# Fitting a minibinder to the ribonuclease P protein

The starting design is a helical minibinder of 91 residues that lays its first and fourth helices against the ribonuclease P protein component from Actinomycetes. All structures and binding effects here come from computation rather than measurement.

Target: MLPRTARLHESTDFRRVTRAGVRAGRPTLVVHAVLGADPQSRVGFVVSKAVGGAVVRNRVKRRLRHLVAAELSRTGTADADVPRDVVVRALPASSTSPERLGDDLASAWSQAMHRSSPGRTRTSR

Starting design: QSLDEQMIEIIEAMLDIAEYIGFPSKLKKILRNALSSVKSGSLTEEEFEYYMSLIEEEFSKSEVDEEDEEDFKDLMKDLKKVAKKKFKKLQ

Computed backbone of the complex, before any changes:
């Protein structure tokens, strides 16, 4: 379960992270990440209506929340200690191939954290 | 998939949002009571309308991100549609 302090809330933050952040895409999802403005990493989720109806979208978002909580709990060393603002966007395949979500998130998350490490990213505005 | 099963899935999705957002325990309790009534087969149309009025009131007081607000509203709309079908069949 992600605490309120670990969540992106504002539409402007969602757009900023998506526009300015590094992007790591996989068949079921995309992870965007940028160096965070807050000492706590913050994560937002986007599941468009193209993924499915409201129950389906909720199921996907719930799975992603659990997967991200696991990723955040593994942080606390090296590059993982630097806070990020992150957006996870579900693609339509997230509902039709849900068995891929775990591997896709782990892989995309790792790539996004690596690419957004201090001194590697060009997004600073 | 029966109408009761559809209602259960919708209410469970509403509870998932309520738990994630940290809605007041009052709203979560109302949702759990509604879920229990559907599962036991005891839900009447009058009880459903009462539960929906309470859910709407508590939801309107809550501060929620735009995406979660839209999702919760979509779920409430879906629940009302399925319940209308259920109670029409019961006469």
């Amino acid at each position: 379960m992600l605490p309120r302090t670990a969540r992106l809330h504002e539409s402007t933050d969602f757009r900023r992270v998506t526009r300015a952040g590094v992007r790591a895409g996989r068949p079921t999802l995309v992870v965007h990440a940028v160096l965070g403005a807050d000492p706590q990493s913050r994560v937002g989720f986007v599941v468009s209506k193209a993924v499915g109806g409201a129950v389906v979208r909720n199921r996907v978002k719930r799975r992603l929340r659990h997967l991200v909580a696991a990723e955040l709990s593994r942080t606390g060393t090296a590059d993982a200690d630097v806070p990020r603002d992150v957006v996870v966007r579900a693609l339509p395949a997230s509902s039709t191939s849900p068995e891929r979500l775990g591997d896709d998130l782990a892989s995309a998350w790792s790539q996004a954290m690596h690419r957004s490490s201090p001194g590697r990213t060009r997004t600073s505005r | 998939q029966s109408l009761d099963e559809q209602m259960i899935e919708i209410i469970e999705a509403m509870l998932d949002i309520a738990e994630y957002i940290g809605f007041p325990s009052k709203l979560k309790k109302i949702l759990r009571n509604a879920l229990s009534s559907v599962k036991s087969g005891s839900l009447t149309e009058e009880e459903f309308e009462y539960y929906m009025s309470l859910i709407e009131e508590e939801f309107s007081k809550s501060e929620v991100d735009e995406e979660d607000e839209e999702d919760f509203k979509d779920l409430m709309k879906d629940l009302k549609k399925v319940a209308k079908k259920k109670f029409k069949k019961l006469q």

Binder helix 1 meets the target's Arg7, Asn58, Arg62 and Arg65. Helix 4 turns acidic side chains toward target Lys49, Arg57 and Lys61, while the loop before it rests on target His9. Each variant is built from the best design so far, called the parent, and compared with it.

## 1. What does E67G+L75N do?

Binder Glu67 rests on target Val46, and binder Leu75 on target Ala54 and Val55. Predicted binding is far weaker, with no reliable placement of the binder. Polar asparagine may be a poor match for that nonpolar patch.

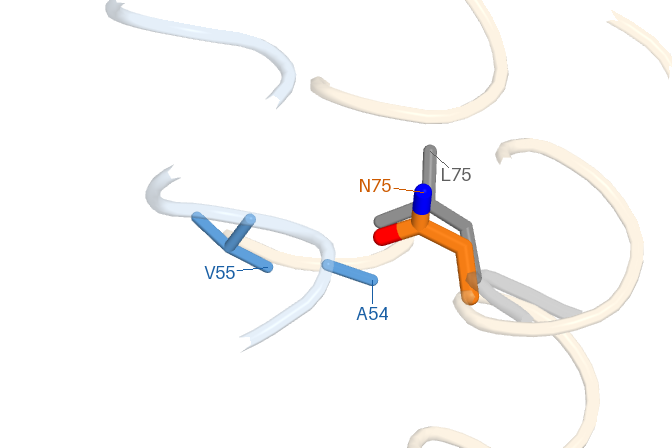
L75N beside target Ala54 and Val55, with the old side chain gray, the new one orange and target residues blue. Only one of the repeated predictions is pictured each time, with dashes for its possible hydrogen bonds; only those that persist from model to model count as bonds in the text.

## 2. How does D16W+E67V+D74Y fare?

Besides Glu67, this replaces binder Asp16, which bonds with target Asn58 and Arg62, and binder Asp74, salt-bridged to target Lys49 and Arg57. The variant badly underperforms in silico. Removing acids from a binder facing lysines and arginines probably sacrifices electrostatic attraction.

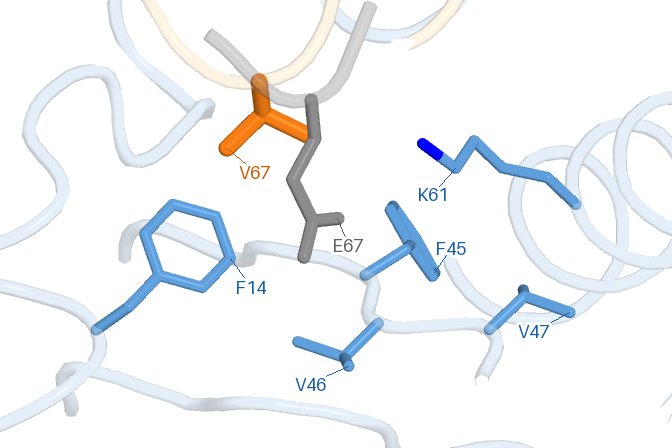
E67V near target Phe45, Val46 and Lys61.

## 3. What comes of E9W+D65S+D74Q?

In the binder, Glu9 grazes target Val55 and Arg59, Asp65 touches target His9, and Asp74 pairs with target Lys49 and Arg57. The predicted effect is strongly negative. One possible cause is that neutral glutamine cannot reproduce Asp74's salt bridges.

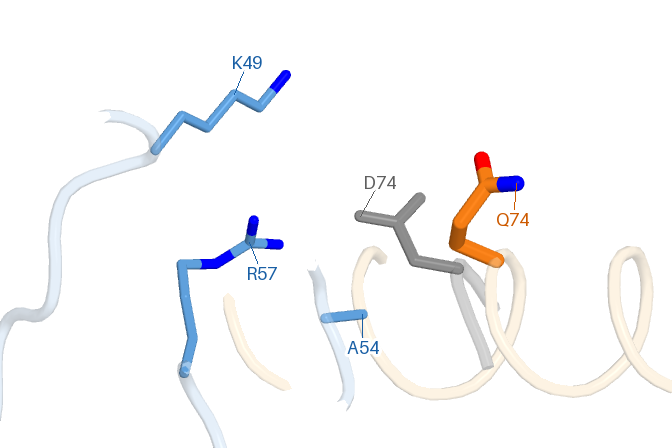
D74Q with target Lys49, Ala54 and Arg57.

## 4. What about D16Q+D65M+L75I?

These binder positions face target Asn58 and Arg62, His9, and the Ala54–Val55 patch, respectively. The combination is predicted to diminish binding sharply. Losing two negative charges could be responsible, but no dependable complex emerges to inspect.

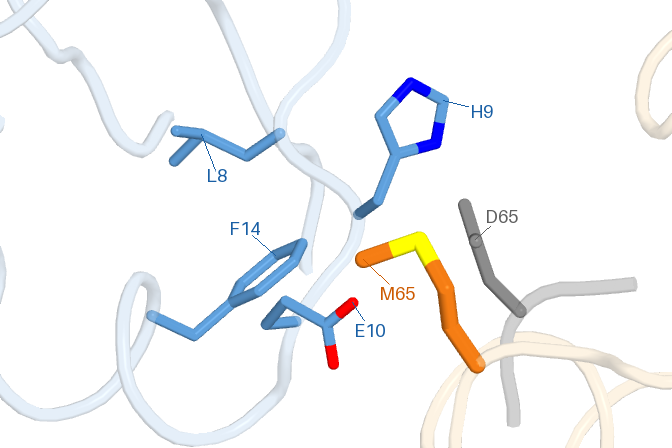
D65M near target Leu8, His9 and Phe14.

## 5. How does D74S+L75I compare?

Binder Asp74 bridges target Lys49 and Arg57, while its neighbour Leu75 covers target Ala54 and Val55. Replacing both is predicted to be very damaging. Serine has no charge and isoleucine branches closer to the backbone than leucine, so either could spoil the fit.

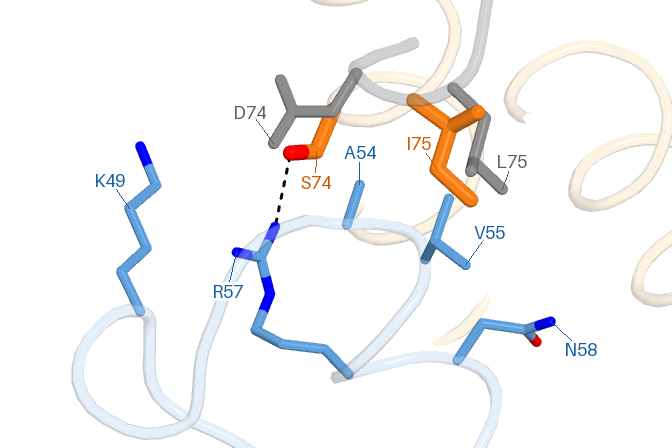
D74S+L75I facing target Lys49, Ala54, Val55 and Arg57.

## 6. What happens with D16Y+D74W?

Aromatic rings replace the binder aspartates that pair with target Arg62, Lys49 and Arg57. Predicted binding is much weaker. Rings can stack against positive side chains, but here they apparently cannot stand in for compact acids.

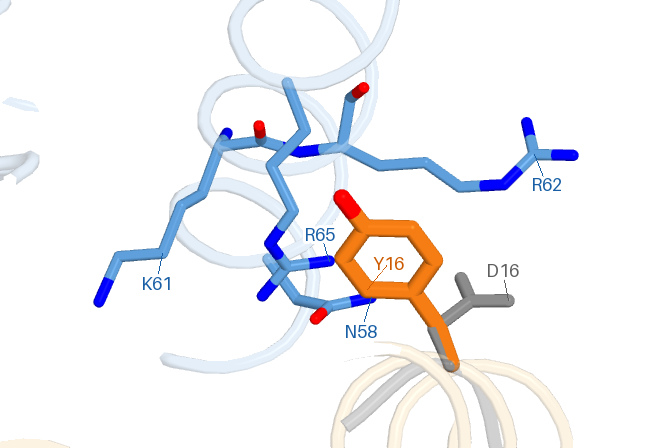
D16Y, laid onto the parent's pose, near target Asn58, Arg62 and Arg65.

## 7. Where does E9R+L75V lead?

Binder Glu9 lies at the edge of target Val55 and Arg59, and binder Leu75 sits against target Ala54 and Val55. In silico, the variant underperforms by a wide margin. The new arginine may repel Arg59, and the shorter valine may fall short of the patch.

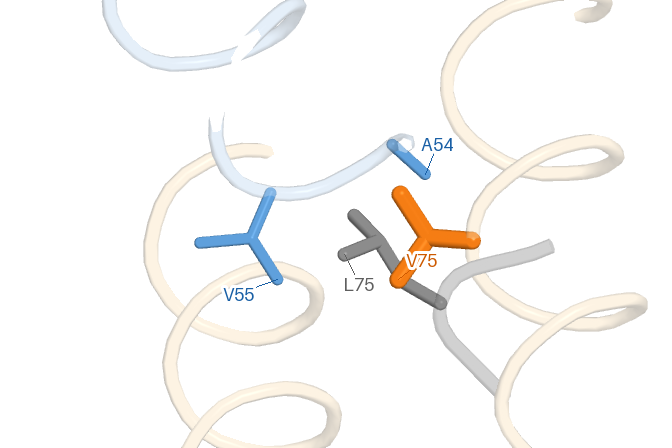
L75V opposite target Ala54 and Val55.

## 8. What does Y20K+D68Y+D71F change?

Binder Tyr20 lies against target Arg7 and Arg65, with a backbone hydrogen bond to Arg7. Binder Asp68 and Asp71 pair with target Lys61, the latter also with Arg57. The predicted effect is severely negative, plausibly because all three substitutions make the binder less negative opposite a positive surface.

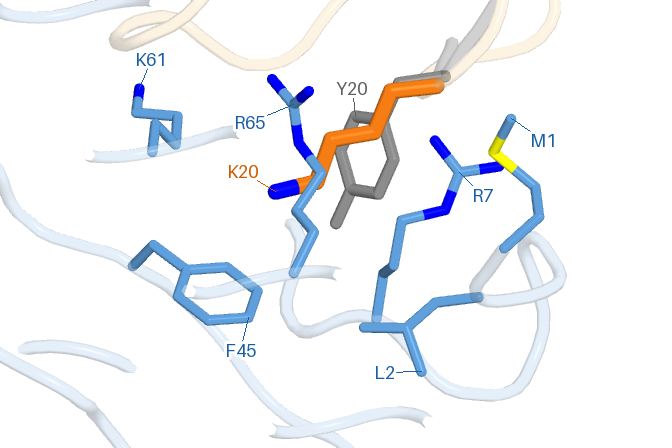
Y20K, overlaid on the parent's pose, among target Arg7, Phe45 and Arg65.

## 9. What is the effect of A13Q+Y20Q?

Binder Ala13 sits against target Asn58, and binder Tyr20 against target Arg7 and Arg65. The glutamines are predicted to diminish binding greatly. As in every variant so far, the binder's placement is uncertain, so crowding at 13 and loss of the ring at 20 are only candidate explanations.

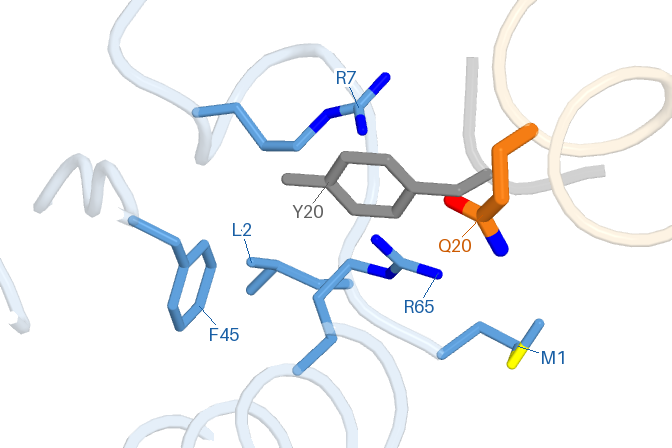
Y20Q with target Arg7, Phe45 and Arg65.

## 10. How does Y20R+I21L turn out?

Binder Tyr20 leans on target Arg7 and Arg65, while binder Ile21 only brushes Arg7. Predicted binding is weaker. The new Arg20 still touches Arg65, but this brings like charges together, and the Arg7 hydrogen bond is gone. Repulsion probably contributes.

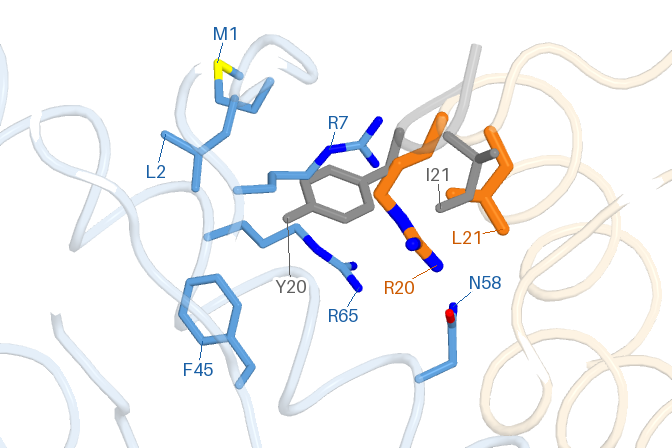
Y20R+I21L near target Arg7, Phe45 and Arg65.

## 11. What follows from Y20F+D74T+L75I?

Binder Tyr20 loses its hydroxyl beside target Arg7 and Arg65, and the helix 4 pair facing target Lys49, Arg57, Ala54 and Val55 changes too. This is predicted to be highly damaging, leaving no trustworthy pose. Phenylalanine need not be at fault, since the similar D74S+L75I fares very poorly without it.

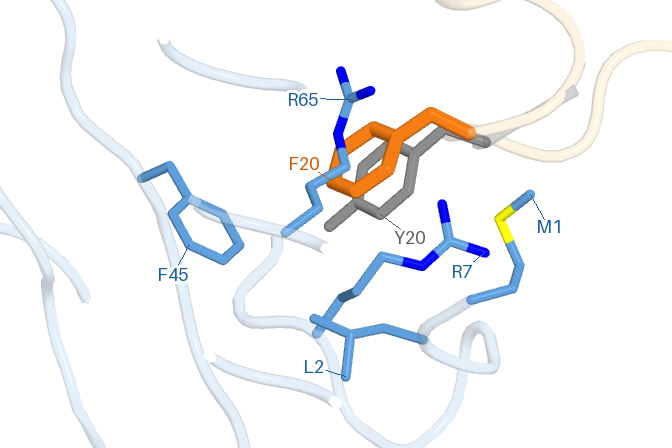
Y20F, placed on the parent's pose, beside target Arg7, Phe45 and Arg65.

## 12. What about E9Y+D68R?

Binder Glu9 skims target Val55 and Arg59, and binder Asp68 forms a salt bridge with target Lys61. The variant underperforms in silico. Tyr9 gains no real contact, and Arg68 lies against target Phe14 instead of pairing with Lys61. Reversing a charge in such positive surroundings is a likely cost.

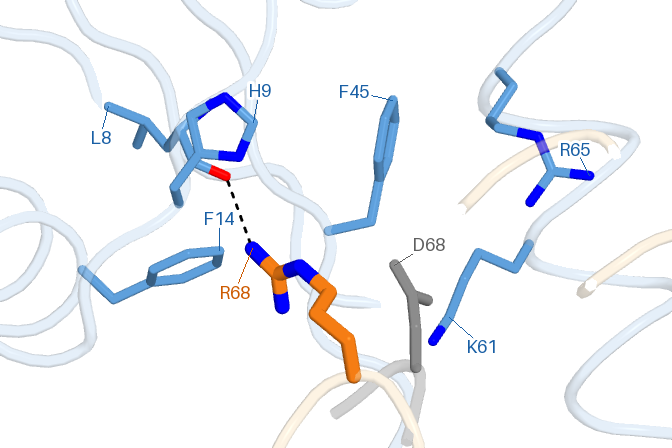
D68R among target Phe14, Phe45, Lys61 and Arg65.

## 13. What does E9D+A13S do?

Binder Glu9, loosely touching target Val55 and Arg59, is shortened, and binder Ala13 gains a hydroxyl beside target Asn58. The pair is predicted to be tolerated, with essentially no change. Asp9 now meets Val55 and forms a salt bridge with Arg59, and Ser13 keeps the Asn58 contact. Binder Glu67 leaves target Val46, perhaps offsetting these gains. The starting design remains the parent.

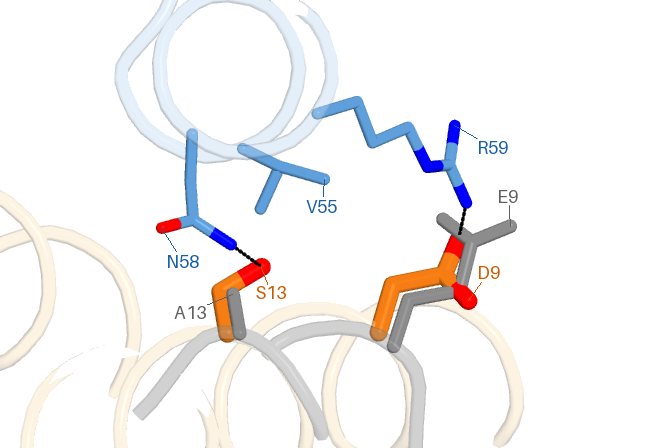
E9D+A13S with target Val55, Asn58 and Arg59.

## 14. How does Y20W+E49N fare?

Binder Tyr20 contacts target Arg7 and Arg65, whereas binder Glu49, on helix 3, has no lasting target contact. The substitutions are predicted to boost binding, and this variant becomes the parent.

Trp20 keeps the tyrosine's contacts and also reaches target Leu2 and Phe45, while Asn49 stays out of the interface. The larger ring probably helps by covering more nonpolar surface, although it is not tested alone.

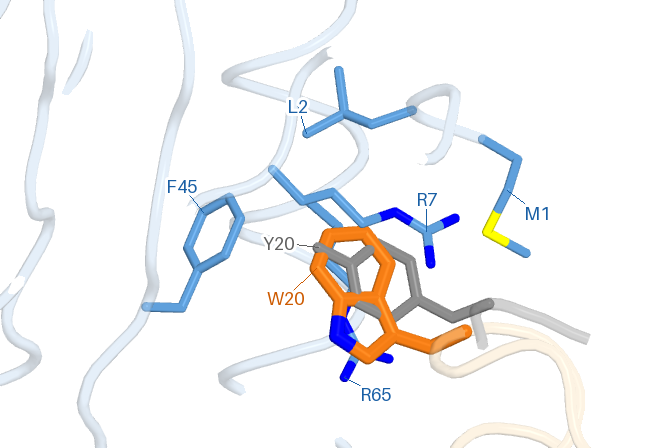
Y20W among target Leu2, Arg7, Phe45 and Arg65.

## 15. What comes of D16V+D65F?

Binder Asp16 has a hydrogen bond to target Asn58 and a salt bridge to Arg62, while binder Asp65 now only grazes target His9. The predicted effect is negative, so the parent stays.

Phe65 settles against target Arg4 and His9. Val16 still touches Arg62 but makes neither polar bond, a loss that seems to outweigh the added loop contact.

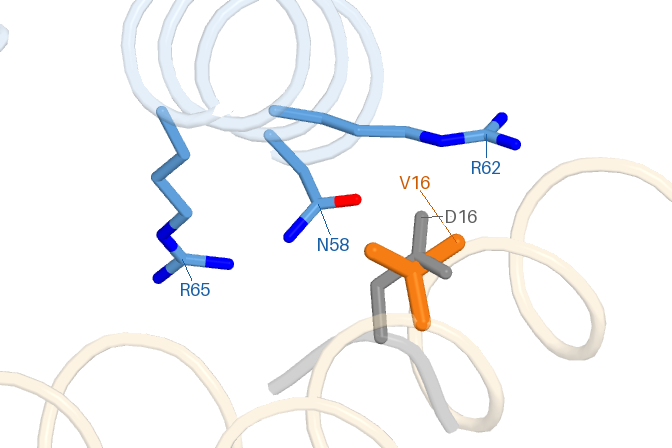
D16V beside target Asn58, Arg62 and Arg65.

## 16. What happens with I21A+D65E?

Binder Ile21 makes a backbone hydrogen bond to target Arg4, and binder Asp65 is just within reach of target His9. This variant outperforms the parent in silico and is carried forward.

Ala21 keeps the backbone bond, which needs no large side chain. Glu65 lies against His9 and hydrogen-bonds to it, probably thanks to its extra length. Binder Asp68 loses its salt bridge to target Lys61, suggesting that pairing is dispensable.

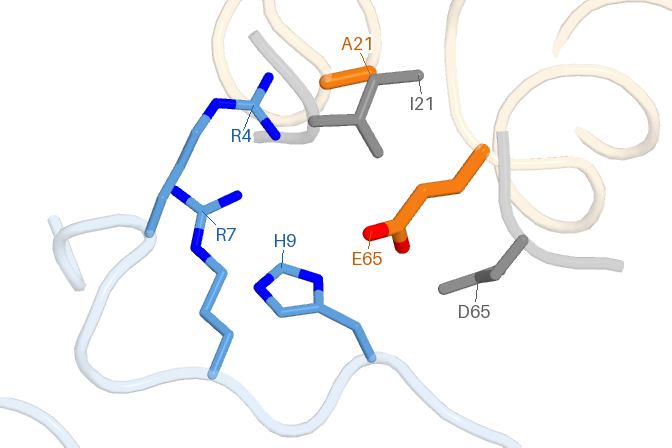
I21A+D65E with target Arg4, Arg7 and His9.

## 17. How does I17Q+D78E compare?

Binder Ile17 and Asp78 make only glancing contact with target Asn58 and Ala54, respectively. Predicted binding is weaker, and neither substitution is kept.

Gln17 remains marginal and Glu78 finds no steady partner. Despite some gains elsewhere, the binder's Trp20 leaves target Met1, its Glu65 loses the hydrogen bond to target His9, and its Glu67 loses a salt bridge to target Lys61. The cause may be an indirect shift in how the binder sits.

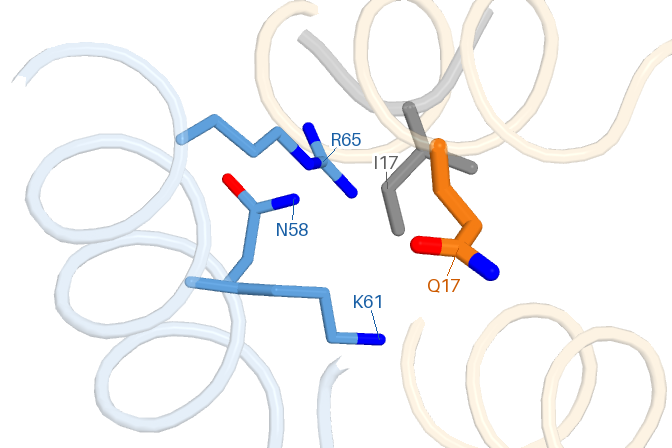
I17Q near target Asn58, Lys61 and Arg65.

## 18. What does E9L+E67Q+D71E change?

All three binder residues form salt bridges in the parent: Glu9 with target Arg59, Glu67 with target Lys61, and Asp71 with target Arg57 and Lys61. The combination is predicted to be advantageous and is kept.

Gln67 hydrogen-bonds to Lys61 and to the backbone of target Phe45. Glu71 retains Arg57, Leu9 merely brushes target Val55, and binder Asp16 gains a salt bridge to target Arg65. Glutamine can both donate and accept hydrogen bonds, which may suit this strand, but no single substitution can be credited.

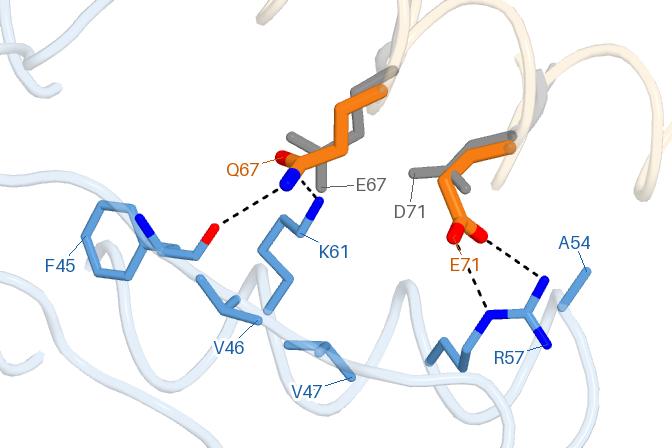
E67Q+D71E near target Phe45, Arg57 and Lys61.

## The resulting design

The best design carries E9L+Y20W+I21A+E49N+D65E+E67Q+D71E. Its predicted binding is far stronger than the starting design's, and its interface is modelled with confidence.

Final design: QSLDEQMILIIEAMLDIAEWAGFPSKLKKILRNALSSVKSGSLTEEEFNYYMSLIEEEFSKSEVEEQDEEEFKDLMKDLKKVAKKKFKKLQ

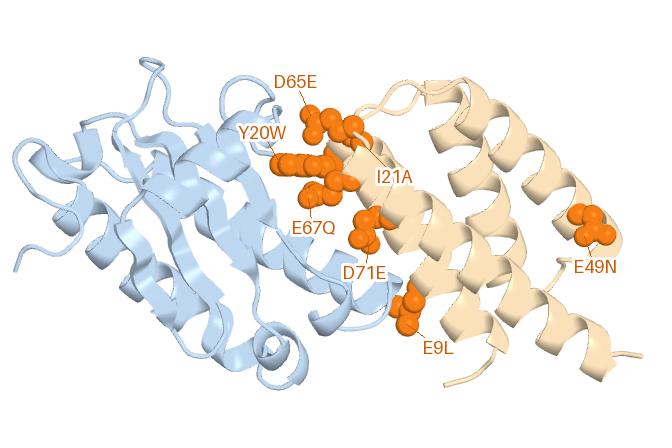
The final complex, with the target pale blue, the binder pale orange and side chains that differ from the start as orange spheres.

## What this target wants from a binder

The predictions favor well-placed acids: binder Asp16 against target Asn58, Arg62 and Arg65, binder Asp74 against target Lys49 and Arg57, and binder Glu71 against Arg57. In the binder's loop, they favor a glutamate at 65 that reaches target His9 and Arg4. More negative charge is not always preferred, as neutral binder Gln67 suits the target's Phe45 backbone and Lys61.

For close packing, they favor a large aromatic at binder position 20, where tryptophan spans target Met1, Leu2, Arg7, Phe45 and Arg65. They also favor a small residue at binder position 13 beside target Asn58, and leucine at 75 over target Ala54 and Val55, with binder Ile10 sharing Val55.

They argue against positive side chains at binder positions 20 and 68, and against replacing binder Asp16, Asp74 or Leu75, even with close relatives. Every variant doing so underperforms in silico, though always with another substitution alongside, so each position's importance remains an inference.